User: The target is Ribonuclease R from Gammaproteobacteria, possibly just one domain: MSKDPFQEREAEKYENPIPSREFILAHLEKREKPASREELAAEMNIQGDEQLEALRRRLRAMERDGQLVFTRRQCYVLPERLDLLAR

The starting design is a 77-residue minibinder: SMDRKIALKVAEESLEEFKELLKNGGSDKEIDEVLDKMYAKTPEKYKEGVQNIQEMPGGLKAIIKAAEKFIEELKNQ

Folding the sequences together gives this model.
């Protein structure tokens, strides 16, 4: 069963944690294609208003930190995949 | 250190802004603006602490609690 290997760290900080940054990055690596916030939530089974808001803020912070790129189609992609999309 | 003093001042200012938003029913956009400003003003060494606050599940009360914890950690260094 695939689990977030950082789930315990997240649970120590937060009562209702969402997947770690590391898990989200690994998910996008496996997915290969860009994903919207809504697709990520569905695929990672993130439900609940507090958890969805946390996902929004985490993705926003990951983009600011250069871990993700937000495309014109309102999808997130790993920066290393941009060269493939431009080709 | 100077970076710690700056981070502490920024965090205390941001905490007051979060508390004001809680009192007045601040929007997600207003909360994001305070978080963005806090991140930008915090020295690089301490930005991880701000990142933890930004990514806190829950609403503004959870953000305030996380900010209070961050301030205490800075004071104890």
């Amino acid at each position: 069963m695939s689990k977030d290997p950082f789930q315990e760290r997240e649970a120590e900080k937060y009562e209702n944690p969402i997947p770690s940054r590391e898990f989200i990055l690994a998910h996008l690596e496996k997915r290969e294609k860009p994903a919207s916030r809504e697709e990520l939530a569905a695929e990672m089974n993130i439900q609940g208003d507090e958890q969805l808001e946390a996902l929004r803020r985490r993705l926003r912070a990951m983009e600011r930190d250069g871990q993700l790129v937000f495309t014109r189609r309102q999808c997130y992609v790993l920066p290393e995949r941009l060269d493939l999309l431009a080709r | 250190s100077m970076d710690r003093k700056i981070a502490l001042k920024v965090a205390e200012e941001s905490l007051e802004e979060f508390k004001e938003l809680l009192k007045n029913g601040g929007s997600d956009k207003e909360i994001d603006e305070v978080l963005d400003k806090m991140y930008a003003k915090t020295p690089e060494k301490y930005k991880e602490g701000v990142q933890n606050i930004q990514e806190m599940p829950g609403g503004l009360k959870a953000i305030i609690k996380a900010a209070e914890k961050f301030i205490e950690e800075l004071k104890n260094q």

Where does it sit?

Advisor: On a mostly helical, arginine-rich face that includes the target's Arg21, Arg56, Arg57, Arg58, Arg60 and Arg64. The binder presents its second and third helices and the following loop. Every structure and binding outcome here is predicted, and none is measured. Each candidate is compared with its parent, the best design so far.

User: With the binder's tyrosine 39 to phenylalanine and glutamine 51 to phenylalanine, should we expect to keep, gain or lose binding?

Advisor: Likely to lose it. In the parent, Tyr39 rests against target Arg64 and hydrogen-bonds to Asp65, while Gln51 lies against target Arg21. Phenylalanine removes both polar groups, and no reliable complex emerges.

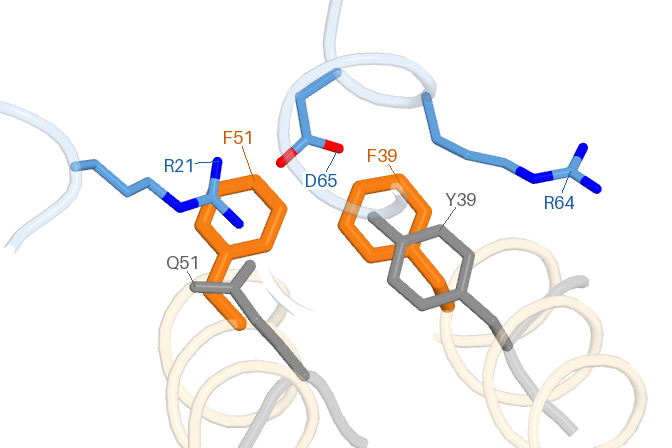
Glutamine 51 and tyrosine 39 to phenylalanine near target Arg21, Arg64 and Asp65, with old side chains gray, new ones orange and target residues blue. Each close-up shows one of several predicted models, with close polar atoms joined by dashes; the description keeps to bonds found in a majority of the models.

User: How does aspartate 28 to glutamate, aspartate 32 to serine, glutamate 55 to threonine and isoleucine 63 to threonine stack up against the parent?

Advisor: Behind it in predicted binding, with an uncertain pose. The parent's Asp32 forms salt bridges with target Arg56 and Arg60, and its Glu55 with target Arg21 and Arg58. Losing those charges plausibly hurts, though no mutation is isolated.

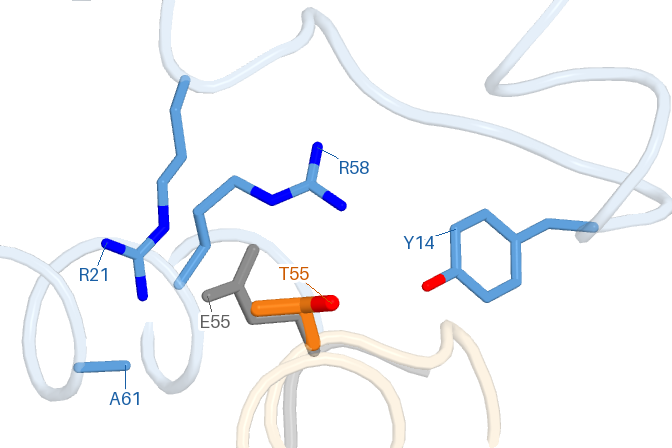
Glutamate 55 to threonine, overlaid on the parent's pose, near target Arg21 and Arg58.

User: Does aspartate 28 to serine, glutamine 51 to threonine, asparagine 52 to lysine and glutamine 54 to arginine improve binding?

Advisor: No, predicted binding worsens, and the binder has no dependable placement. The parent's Gln54 hydrogen-bonds with target Arg57 and Arg64, so an arginine there may be repelled.

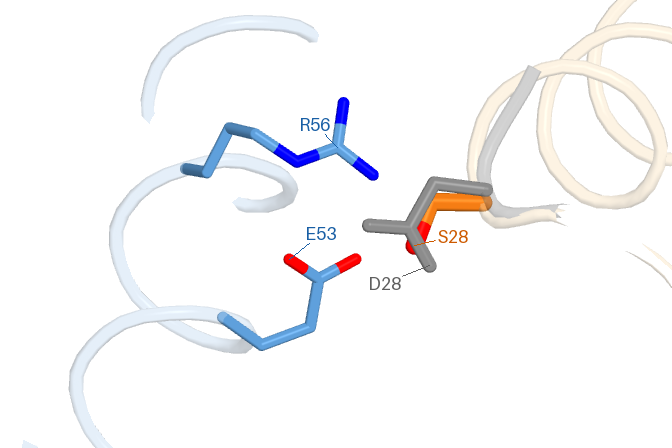
Aspartate 28 to serine, overlaid on the parent's pose, near target Glu53 and Arg56.

User: Would adopting tyrosine 39 to phenylalanine with asparagine 52 to lysine improve our hit?

Advisor: No, it is predicted to be a lateral change, so the parent stays. Phe39 still rests against target Arg64. Lys52 gives up hydrogen bonds to target Lys13 and Tyr14 but leans on Tyr14. Those bonds and the tyrosine hydroxyl seem dispensable, casting suspicion on Phe51 in the first candidate.

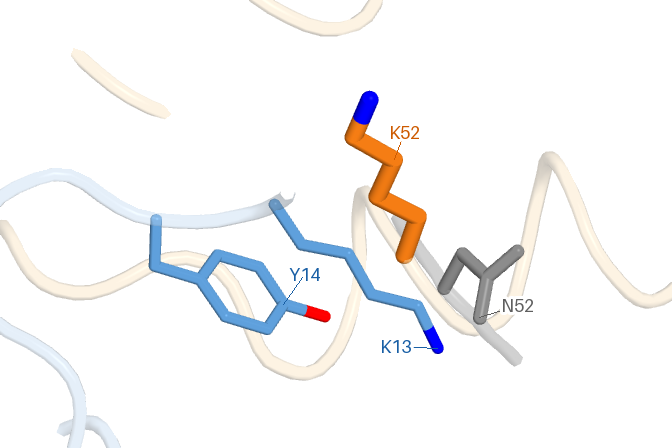
Asparagine 52 to lysine beside target Lys13 and Tyr14.

User: Will the target be bound less tightly after aspartate 28 to proline and leucine 35 to valine?

Advisor: No, more tightly by prediction, and this becomes the parent. Binder Asp28 sits close to target Glu53, so neutral proline may relieve repulsion, though Val35, which grazes target Arg64, could contribute. Binder Gln51 also gains a hydrogen bond to target Asp65, and Gln54 settles against target Ala61.

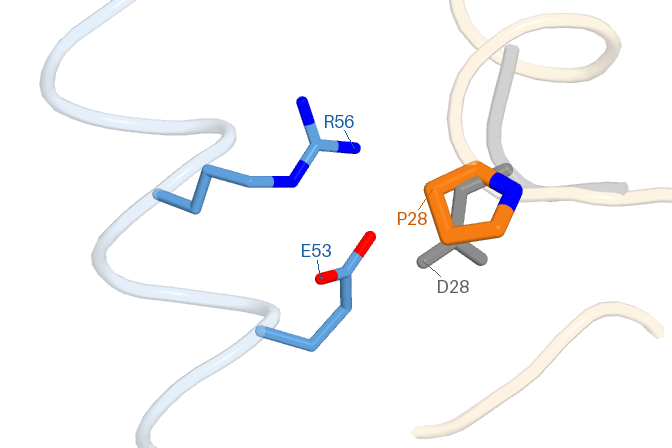
Aspartate 28 to proline beside target Glu53 and Arg56.

User: Is glutamine 54 to lysine expected to keep, gain or lose binding?

Advisor: Likely to lose a great deal, with no trustworthy pose. Binder Gln54 fits among target Arg57, Ala61 and Arg64. Lysine's side chain cannot accept a hydrogen bond, and its positive charge probably conflicts with the arginines.

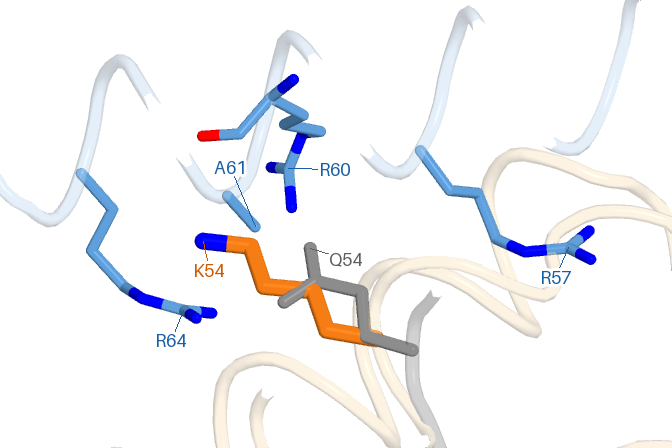
Glutamine 54 to lysine, overlaid on the parent's pose, near target Arg57, Ala61 and Arg64.

User: How does glutamine 51 to serine compare with the parent?

Advisor: Far ahead in predicted binding, making it the new parent. Binder position 51 trades its hydrogen bond with target Asp65 for one with Arg64. A short hydroxyl side chain may reach that arginine without crowding the interface.

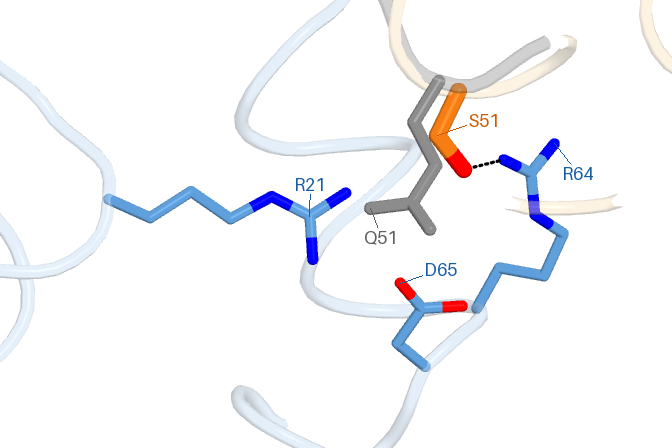
Glutamine 51 to serine near target Arg21, Arg64 and Asp65.

User: Does glutamate 16 to lysine, leucine 21 to alanine, methionine 56 to asparagine and alanine 62 to serine improve binding?

Advisor: Yes, in the prediction, and all four carry forward. Of these, only binder position 56 consistently touches the target: asparagine keeps the backbone hydrogen bond with Arg57 but loses contact with Tyr14. Binder Ile63 now nestles against target Arg57, while Pro57 leaves target Ala54. These contacts do not clearly explain the gain.

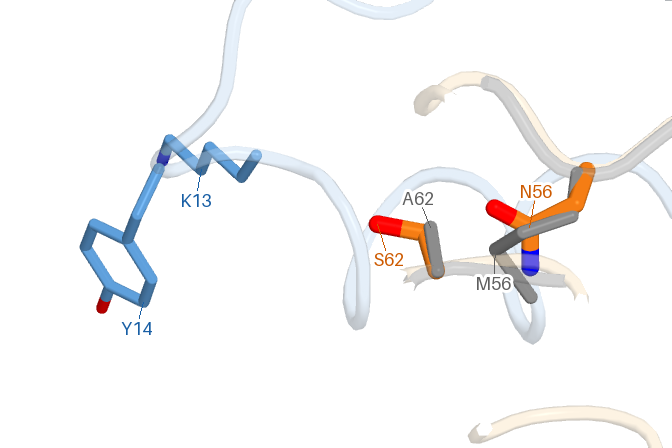
Methionine 56 to asparagine and alanine 62 to serine, with target Lys13 and Tyr14.

User: Would switching to the glutamate 55 to lysine candidate improve our hit?

Advisor: No, it is a large predicted setback, without a credible pose. Binder Glu55 pairs with target Arg21 and Arg58 and lies against Ala61. Reversing its charge presumably turns attraction into repulsion.

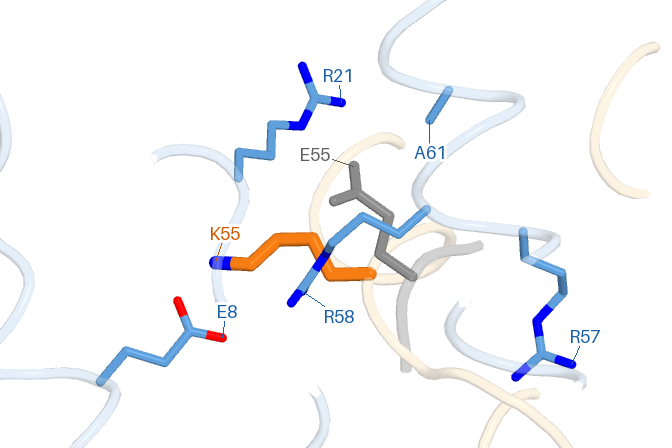
Glutamate 55 to lysine, overlaid on the parent's pose, near target Arg21, Arg58 and Ala61.

User: Does the hold on the target loosen after serine 51 to tyrosine?

Advisor: Yes, it is predicted to loosen. Tyrosine touches target Ala61, Arg64 and Asp65 and hydrogen-bonds to Asp65, while binder Asp36 gains a salt bridge to Arg64. Yet serine's bond to Arg64 disappears, suggesting that a small, well-placed partner matters more here than broad contact.

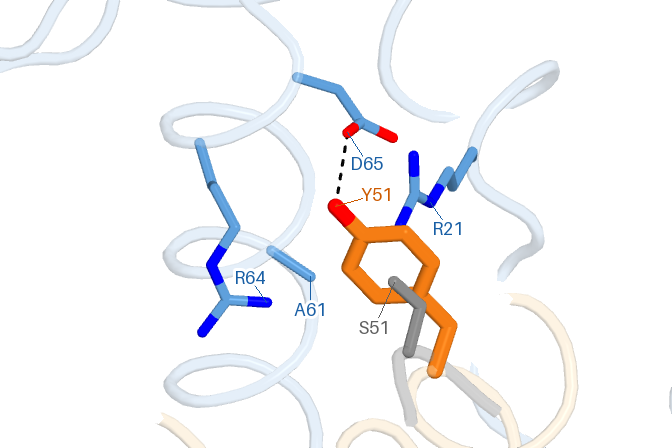
Serine 51 to tyrosine near target Ala61, Arg64 and Asp65.

User: Should tyrosine 39 to glutamate with glycine 58 to glutamine keep, gain or lose binding?

Advisor: Likely to lose much of it, leaving the pose unresolved. The binder loses its ring against target Arg64 and adds bulk at Gly58, whose backbone hydrogen-bonds with target Arg57. Either could be responsible.

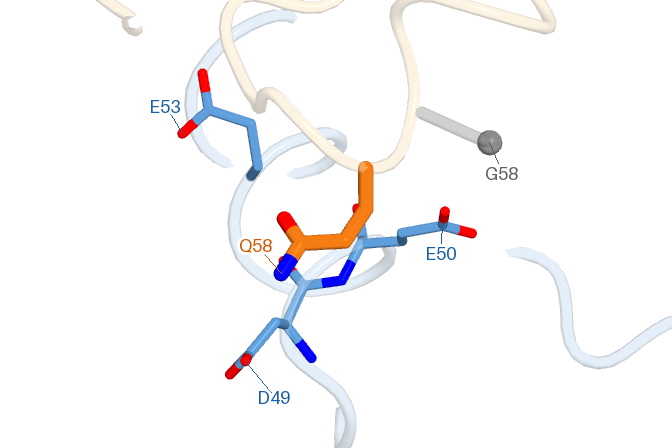
Glycine 58 to glutamine, overlaid on the parent's pose, near target Asp49, Glu50 and Glu53.

User: Where does proline 28 to aspartate, aspartate 32 to threonine, glutamate 55 to aspartate and isoleucine 63 to valine stand against the parent?

Advisor: Far behind in predicted binding. Binder Asp55 keeps its salt bridges, and Asp28 pairs with target Arg56 and Arg57 but again sits near Glu53. Thr32 and Val63 lose touch with the target, and the hydrogen bonds from binder Ser51 and Gly58 vanish. The new charge pairs apparently cannot compensate.

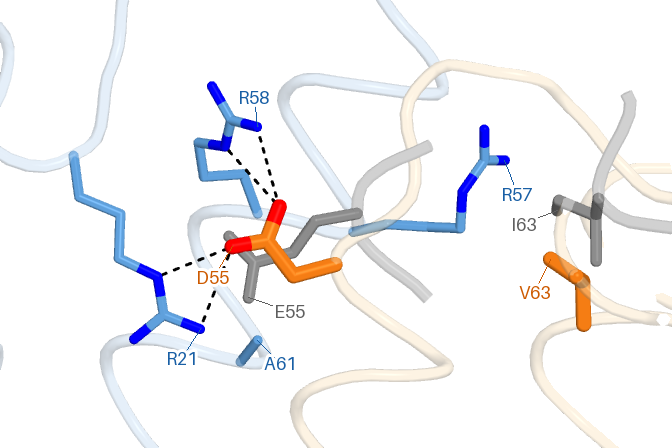
Glutamate 55 to aspartate and isoleucine 63 to valine, with target Arg21, Arg57 and Arg58.

User: Is binding improved by valine 35 to threonine, tyrosine 39 to alanine, glutamine 54 to asparagine and glycine 59 to isoleucine?

Advisor: No, it is predicted to be much worse, and the binder shifts to another pose. Ala39 and Asn54 no longer engage target Arg64, while Ile59 meets target Gly66, Val69 and Pro79. Shortening the side chains around Arg64 may undermine the original placement.

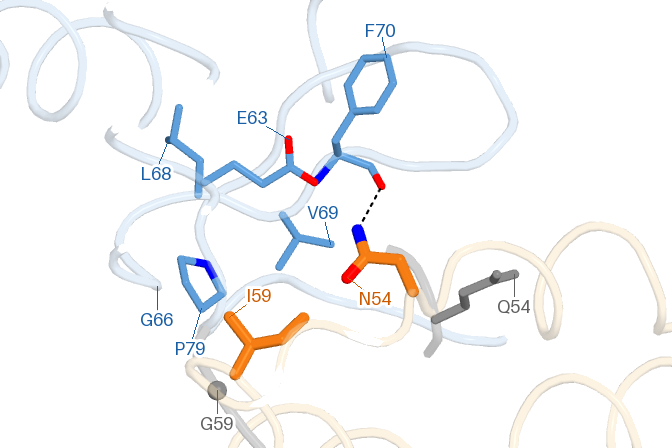
Glutamine 54 to asparagine and glycine 59 to isoleucine, with the parent overlaid on the candidate's pose, near target Gly66, Val69, Phe70 and Pro79.

User: Would we have a better hit with aspartate 32 to tyrosine, valine 35 to isoleucine, glycine 59 to alanine and isoleucine 63 to proline?

Advisor: No, a major setback is predicted, with no convincing complex. Tyr32 cannot form salt bridges with target Arg56 and Arg60. Proline may also distort the binder's fourth helix, where Ile63 meets target Arg57.

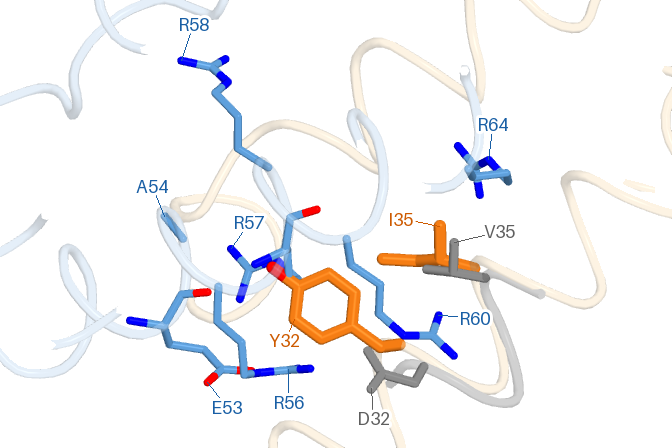
Aspartate 32 to tyrosine and valine 35 to isoleucine, overlaid on the parent's pose, near target Arg56, Arg60 and Arg64.

User: Will the target be held less tightly after glutamate 55 to tryptophan and asparagine 56 to glutamate?

Advisor: Yes, far less by prediction, and the pose is unreliable. Bulky, neutral tryptophan removes the charge facing target Arg21 and Arg58. An acid at binder position 56 apparently cannot stand in, and may itself do harm.

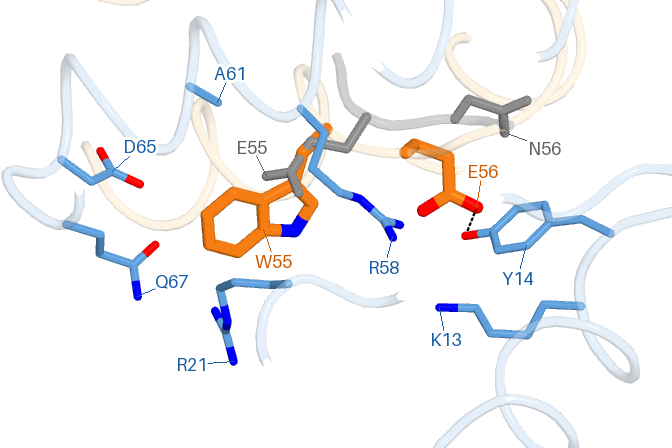
Glutamate 55 to tryptophan and asparagine 56 to glutamate, with target Tyr14, Arg21 and Arg58.

User: Do serine 51 to glutamate and proline 57 to tryptophan keep, gain or lose binding?

Advisor: A heavy loss is likely, with no secure placement. The parent's Ser51 bonds to target Arg64, and its Pro57 rests against target Pro17. Both replacements are larger and may crowd the site, and glutamate could also be repelled by target Asp65.

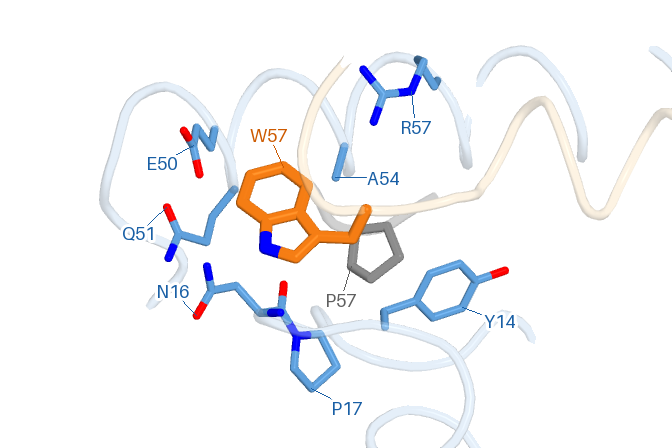
Proline 57 to tryptophan near target Tyr14, Pro17 and Ala54.

User: How does tyrosine 39 to histidine with serine 62 to alanine measure up to the parent?

Advisor: Roughly level in predicted binding, so the parent stays. His39 keeps a ring against target Arg64 and adds a hydrogen bond to it, and binder Asn56 touches target Tyr14. Binder position 62 makes no lasting contact either way.

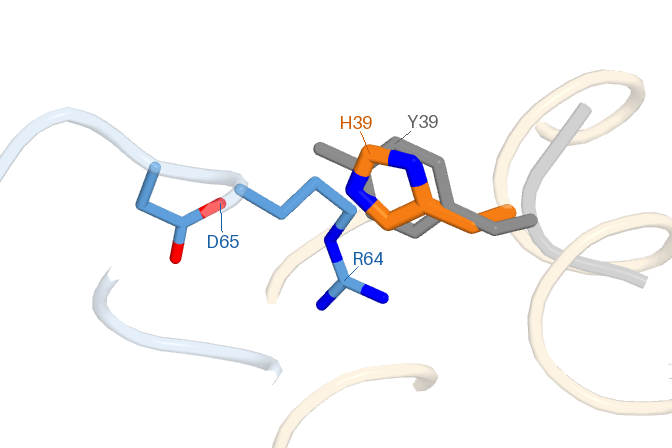
Tyrosine 39 to histidine beside target Arg64 and Asp65.

User: Which design comes out best, and what does this target want?

Advisor: The candidate that introduces Lys16, Ala21, Asn56 and Ser62, inheriting Pro28, Val35 and Ser51. Its modelled interface is confident, and its predicted binding is far better than the start's: SMDRKIALKVAEESLKEFKEALKNGGSPKEIDEVVDKMYAKTPEKYKEGVSNIQENPGGLKSIIKAAEKFIEELKNQ

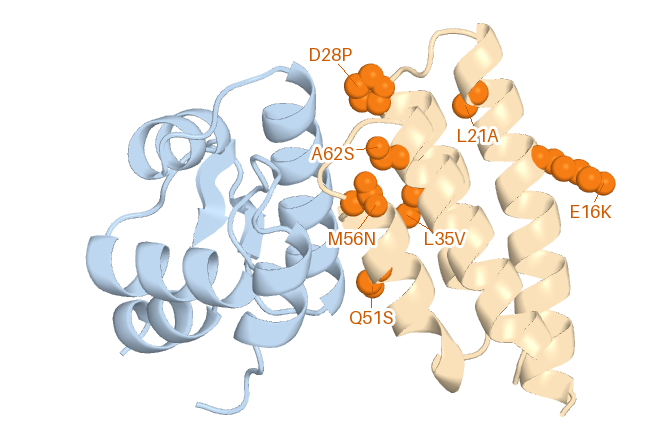
The final complex, target pale blue and binder pale orange, with side chains that differ from the start as orange spheres.

The predictions favor a binder that complements the target's arginines. Acidic Asp32 and Asp36 meet target Arg60, with Asp32 also reaching Arg56, and Glu55 pairs with target Arg21 and Arg58. Around target Arg64, they favor small, polar Ser51, neutral Gln54 and an aromatic ring at binder position 39. Target Arg57 is held by backbone hydrogen bonds from binder Gln54, Asn56 and Gly58, with hydrophobic Ile63 alongside.

Avoid positive charge at binder positions 54 and 55, and bulk at 51. On weaker evidence, from combined mutations, also avoid an acid at 28, a neutral residue at 32 and larger side chains at 57 to 59.